# A minibinder against Idiomarinaceae prephenate dehydrogenase

The binder covered a mostly helical surface on prephenate dehydrogenase from Idiomarinaceae, formed by stretches near both ends of the chain shown. Leucines and valines lay there among glutamines and charged side chains.

Target sequence: MSDNLETVENKLQEHLQQLYRQVIDADQYLDDLRQQGKAKFQGIFAEQTVFESTGNRFQPYLNEIAANFEKWQHDKEDEQQLQLLVQQLQLMTETLARLKVIRQAG

Starting binder, with 69 residues in three helices: SEAEFRMLIAIFEIVLLSRLLEFVEFAYDIFKEIVGQTPTPRVIRLLRRFERHMREVRREDARRARRNQ

All structures and binding effects here came from calculation, not experiment. Each trial made swaps in the parent sequence, the best binder design up to that point.

## 1. Ile34Val and Gln37Ser

On the binder's second helix, Ile34 rested against target Asn4, while Gln37 touched target Asp3 and hydrogen-bonded to Thr7. The double swap came out behind in the prediction and was dropped. No reliable pose emerged, perhaps because the shorter side chains could not reach the target's first helix.

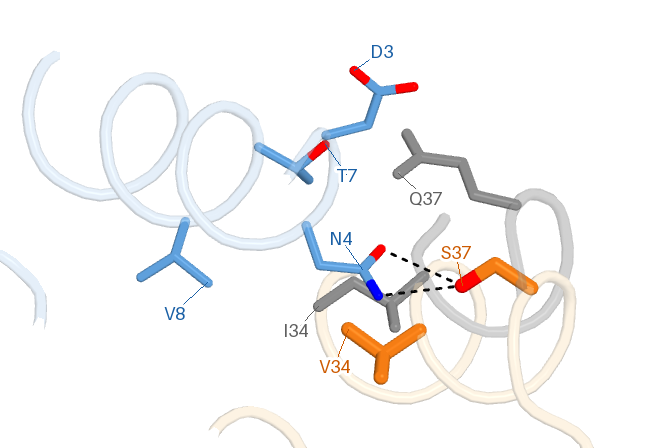
Ile34Val and Gln37Ser, with old side chains gray, new ones orange, and target Asp3, Asn4, Thr7 and Val8 blue. These views use one predicted model apiece and draw its polar contacts as dashes; the text follows the consensus of the predictions, so the two can differ.

## 2. Gln37Ser

This trial changed only Gln37, the partner of target Asp3 and Thr7. The variant was a poorer predicted binder than the parent sequence, and its placement was uncertain. Serine can form hydrogen bonds, but it probably lacked the reach of glutamine.

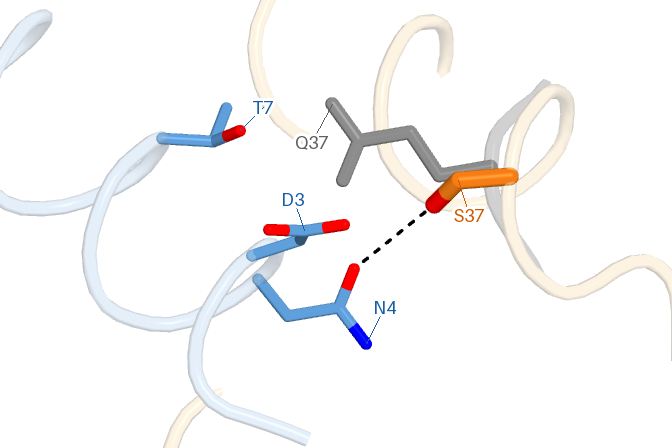
Gln37Ser beside target Asp3, Asn4 and Thr7.

## 3. Leu20His and Asp61Asn

Leu20, in the loop after the binder's first helix, lay against target Thr93, Glu94 and Ala97. Asp61, on the binder's third helix, had no lasting target contact. Together the swaps were expected to enhance affinity greatly, and both entered the parent sequence.

His20 touched only target Glu94, and Asn61 stayed off the interface. Binder Phe23 traded target Leu89 for Val86. Histidine may have suited its acidic neighbour, or removing a charge at position 61 may have helped indirectly, but the contacts did not settle this.

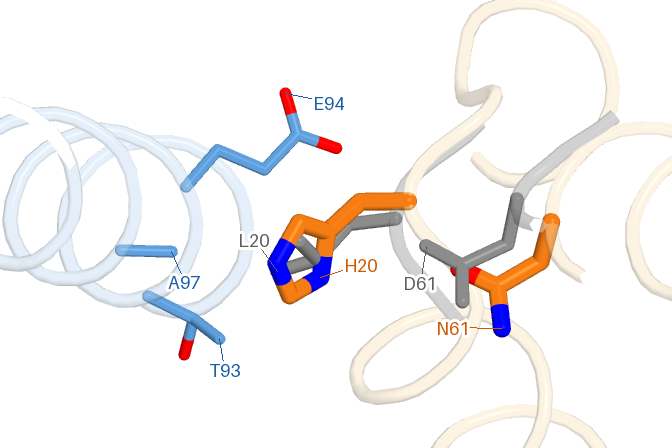
Leu20His and Asp61Asn, shown with target Thr93, Glu94 and Ala97.

## 4. Ile11Leu and Glu22Gln

Ile11, on the binder's first helix, contacted target Leu82, and binder Glu22 only grazed target Gln22 and Thr93. By the model, the variant was far less likely to bind. Leu11 met target Val86 instead, the new glutamine found no steady partner, and binder Met7 lost target Leu5. Leucine's different branching may have fitted badly, although neither swap was isolated.

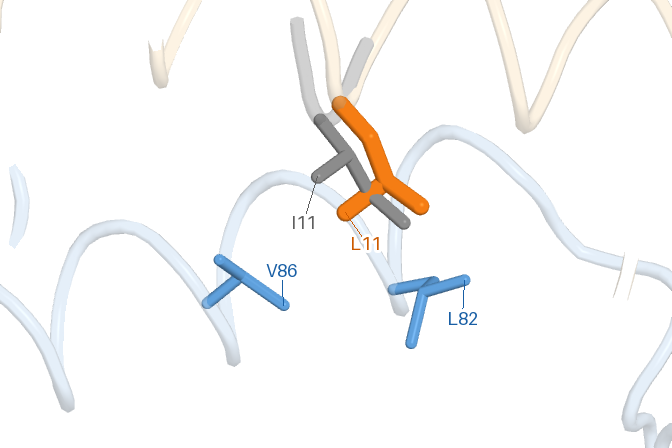
Ile11Leu near target Leu82 and Val86.

## 5. Phe23Ile and Phe31Leu

On the binder's second helix, Phe23 sat against target Val86 and Gln90, whereas Phe31 made no regular target contact. This pair fell far behind in the prediction. The binder could not be placed reliably. Losing one ring may have thinned the interface, and losing the other may have disturbed the binder's own packing.

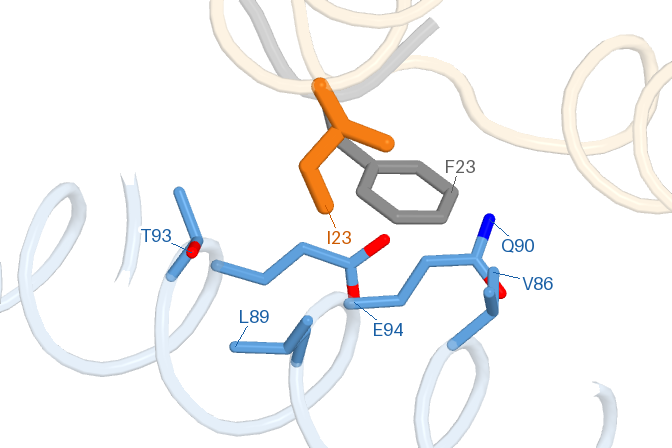
Phe23Ile with target Val86, Leu89, Gln90, Thr93 and Glu94.

## 6. Ser18Tyr and Glu33Phe

In the parent sequence, loop residue Ser18 hydrogen-bonded to target Glu94, and Glu33 leaned on target Thr7 and Val8. The swaps were expected to reduce affinity sharply. The model reached no dependable pose. Either aromatic ring could have crowded the interface, and tyrosine's distant hydroxyl was unlikely to reproduce serine's hydrogen bond.

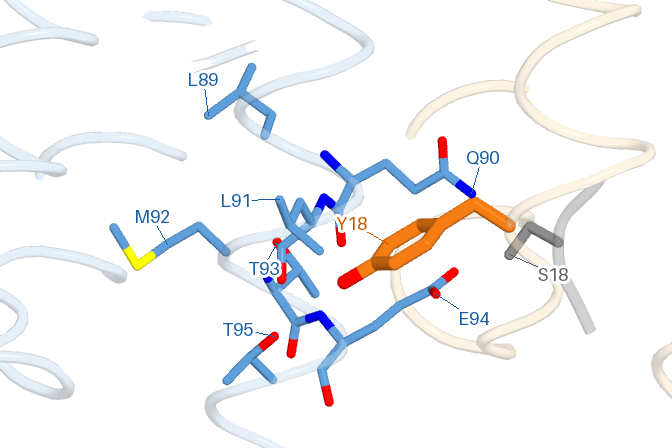
Ser18Tyr laid onto the earlier design's pose, with target Leu89 through Thr95.

## 7. Phe23Ile and Asn68Gln

Binder Phe23, which contacted target Val86 and Gln90, was now swapped along with Asn68, a third-helix residue without a steady target partner. The result was a much poorer predicted binder, with no trustworthy pose. Phe23Ile was shared with trial 5, making it the likelier cause. Isoleucine probably could not replace the ring's broad, flat face.

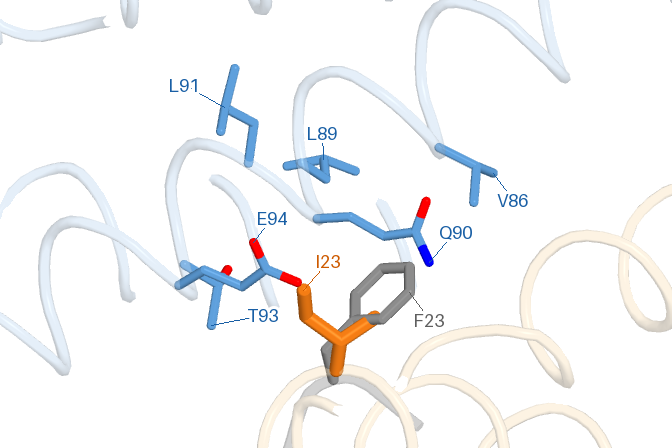
Phe23Ile among target Val86, Leu89, Gln90, Leu91, Thr93 and Glu94.

## 8. Ser1Met and Ala3Asn

At the binder's amino end, Ser1 had no persistent target contact and Ala3 brushed target Glu77. The prediction put this variant far behind and left its position unresolved. Such sparse contacts did not explain the drop. Serine often caps helices and alanine favors them, so the start of the helix may have been destabilized.

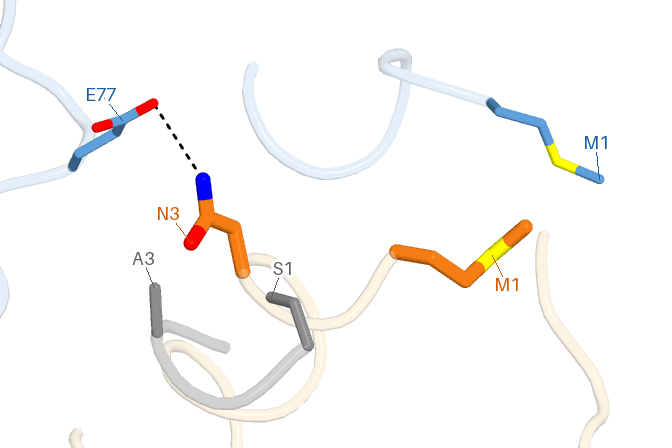
Ser1Met and Ala3Asn with target Met1 and Glu77.

## 9. Ile11Ala

Binder Ile11, lying against target Leu82, was trimmed to alanine. This single swap came out far ahead in the prediction and was carried forward.

Ala11 touched target Leu82 and Gln83. Binder Leu8 and Phe12 gained contact with target Val8, and binder Glu4 with target Leu5. Meanwhile, binder Arg6 lost its salt bridge to target Glu79, and binder Met7 left target Leu5. A small side chain plausibly let the helix settle so that its larger hydrophobic residues could engage, which also fitted the result with leucine in trial 4.

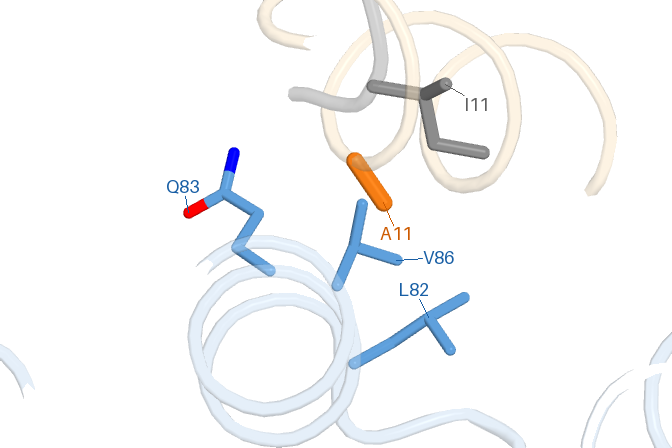
Ile11Ala beside target Leu82, Gln83 and Val86.

## 10. Phe5Glu and Asn61Asp

Binder Phe5 touched target Asn4, while Asn61 lay outside the interface. The variant was less likely to bind, by the model, and was set aside. Neither new residue held a target contact. Binder Leu8 and Phe12 lost target Val8, although binder Met7 gained target Leu5 and Leu82. The added negative charge may have been unwelcome near an acidic target.

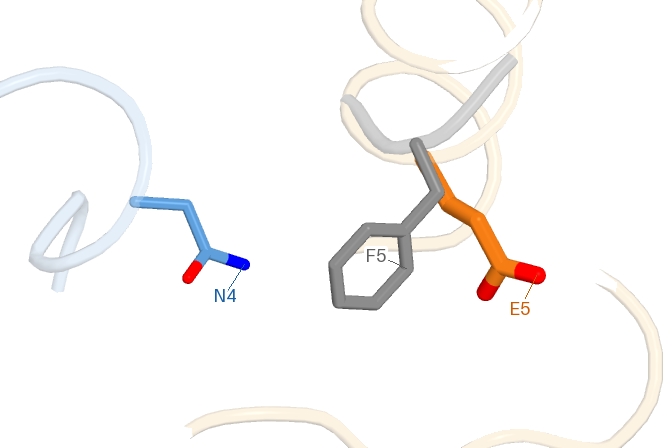
Phe5Glu near target Asn4.

## 11. Val15Leu and Ser18His

Binder Val15 skimmed target Val86 and Gln90, and binder Ser18 hydrogen-bonded to target Glu94. Swapping both gave a poorer predicted binder.

Leu15 pressed more fully against target Val86 and Gln90, while His18 contacted Gln90 in place of the bond to Glu94. Farther away, binder Gln37 lost its hydrogen bonds to target Asp3 and Asn4. The extra bulk seemed to add packing at the expense of polar anchors.

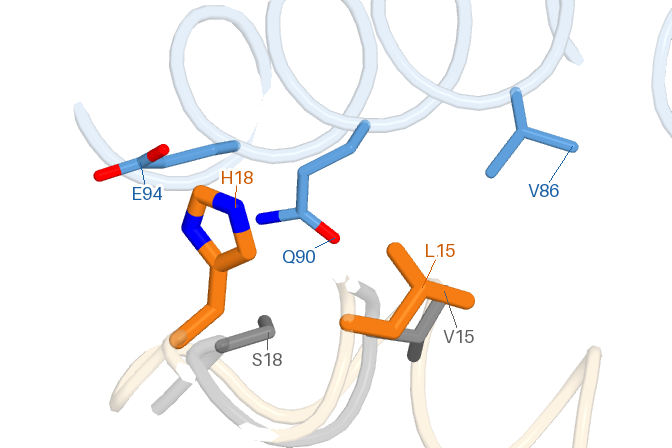
Val15Leu and Ser18His with target Val86, Gln90 and Glu94.

## 12. Ala11Leu and Phe12Asp

Binder Ala11 sat against target Leu82 and Gln83, and its neighbour Phe12 spanned target Val8 and Val86. These swaps were expected to reduce affinity by a wide margin.

The pose shifted, with Leu11 on target Val86 and Asp12 disengaged. Binder Arg6 recovered its salt bridge to target Glu79, but binder Leu8 lost target Val8. Renewed bulk at position 11 and a charge facing two valines were both plausible causes.

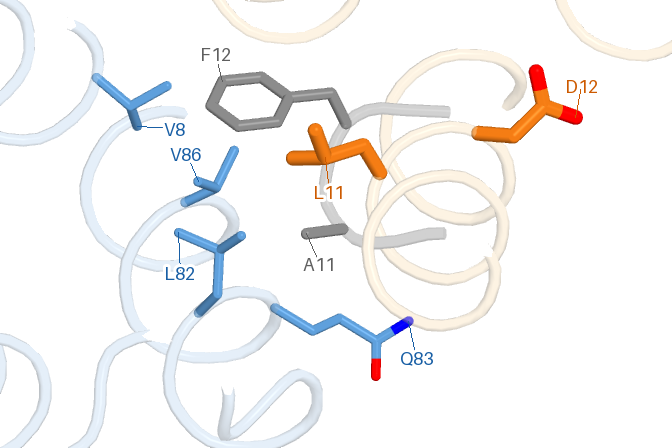
Ala11Leu and Phe12Asp with target Val8, Leu82, Gln83 and Val86.

## 13. Phe5Glu and His20Leu

In the parent sequence, Phe5 contacted target Asn4 and His20 contacted target Glu94. The variant was a better predicted binder, and both swaps were kept.

Glu5 had no steady target partner, while the restored Leu20 covered target Thr93, Glu94 and Ala97. That broader nonpolar contact may have supplied the gain. If so, trial 3 probably owed more to Asp61Asn than to histidine, consistent with the setback when Asp61 returned in trial 10. None of these swaps was tested alone.

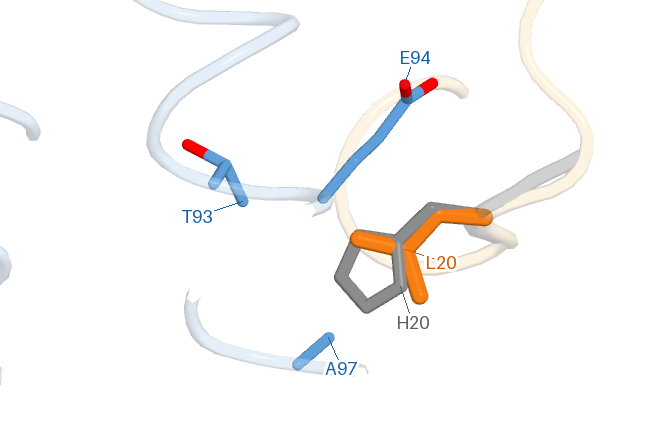
His20Leu beside target Thr93, Glu94 and Ala97.

## 14. Leu8Arg and Phe12Leu

Binder Leu8 and Phe12 both lay on target Val8, with Phe12 also reaching target Val86. The model rated the variant far less likely to bind and could not settle on a pose. Arginine would have brought charge into a nonpolar patch, and leucine may have been too small to bridge the valines.

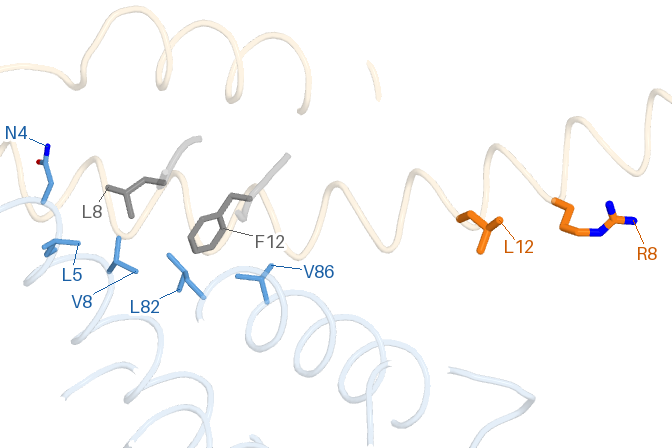
Leu8Arg and Phe12Leu laid onto the earlier design's pose, with target Asn4, Leu5, Val8, Leu82 and Val86.

## 15. Ile14Pro

Ile14 contacted target Gln87 from within the binder's first helix. With proline there, the design came out far behind in the prediction. No convincing pose remained. Proline lacks the backbone hydrogen needed for helical bonding, so it probably distorted the helix as well as removing isoleucine's contact.

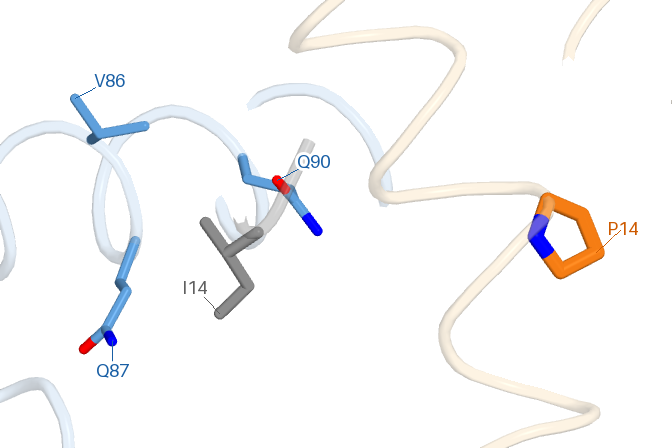
Ile14Pro laid onto the earlier design's pose, with target Val86, Gln87 and Gln90.

## 16. Phe12Met

Binder Phe12, the bridge between target Val8 and Val86, was swapped alone. Methionine made for a much poorer predicted binder.

Met12 held no stable target contact. Binder Leu8, Ala11 and Phe23 lost target Val8, Gln83 and His15, respectively, although binder Met7 and Ile14 gained contacts. Taken with the aspartate and leucine variants, this suggested that the site needed the ring's size and rigidity as well as its hydrophobicity.

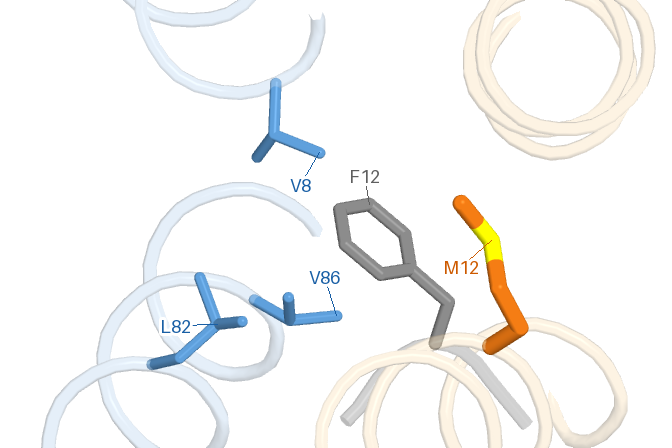
Phe12Met with target Val8, Leu82 and Val86.

## 17. Leu17Thr and Gln37Arg

Binder Leu17 had no consistent target contact, while Gln37 hydrogen-bonded to target Asn4, Thr7 and the backbone of Asp3. The variant came out about level in the prediction, so the parent sequence stayed.

Thr17 formed a hydrogen bond to target Gln90. Arg37 kept the bonds to target Asn4 and Thr7 but not the backbone bond, and binder Thr38 lost its bond to Asn4. Gains and losses may have cancelled, with arginine supplying the reach that serine lacked.

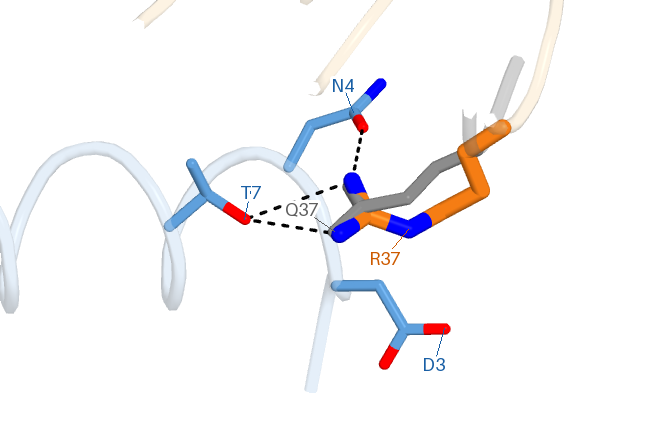
Gln37Arg beside target Asp3, Asn4 and Thr7.

## The final design

The best design came from trial 13 and stood far ahead of the start in the prediction, with a confidently modelled interface. It carried Phe5Glu, Ile11Ala and Asp61Asn, position 20 having returned to leucine.

Final sequence: SEAEERMLIAAFEIVLLSRLLEFVEFAYDIFKEIVGQTPTPRVIRLLRRFERHMREVRRENARRARRNQ

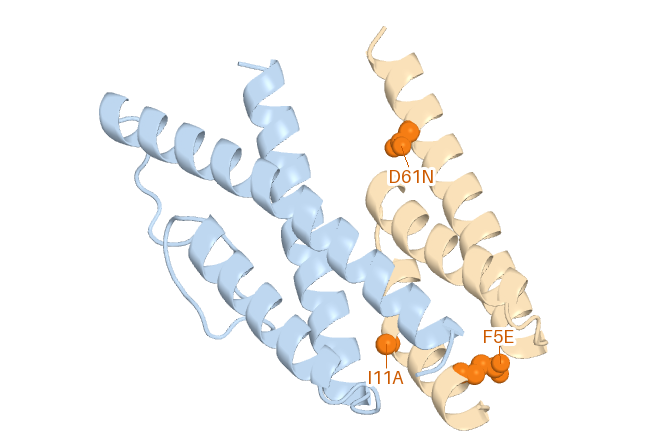
The whole final complex, with the target pale blue, the binder pale orange and side chains that differ from the start as orange spheres.

## What this target wants from a binder

The predictions favored a nonpolar face on the binder's first helix, set against target Val8, Leu82 and Val86. The clearest preferences, each shown by a single swap, were a small alanine at binder position 11 and an aromatic phenylalanine at 12. Binder Leu8 and Ile14 flanked that pair. Paired swaps gave less direct support for Phe23, which ended against target His15, Leu89, Gln90 and Thr93, and for Leu20 over target Thr93, Glu94 and Ala97.

At the edges, the model favored a long polar side chain at binder position 37, reaching target Asp3, Asn4 and Thr7, and probably a small hydrogen-bond donor at 18 for target Glu94. Binder Asn61 may also have helped, for reasons the contacts did not show.

The predictions argued against bulk at binder positions 11 and 18, charge at 8 and 12, loss of the rings at 12 and 23, a short side chain at 37, and swaps likely to disrupt the first helix.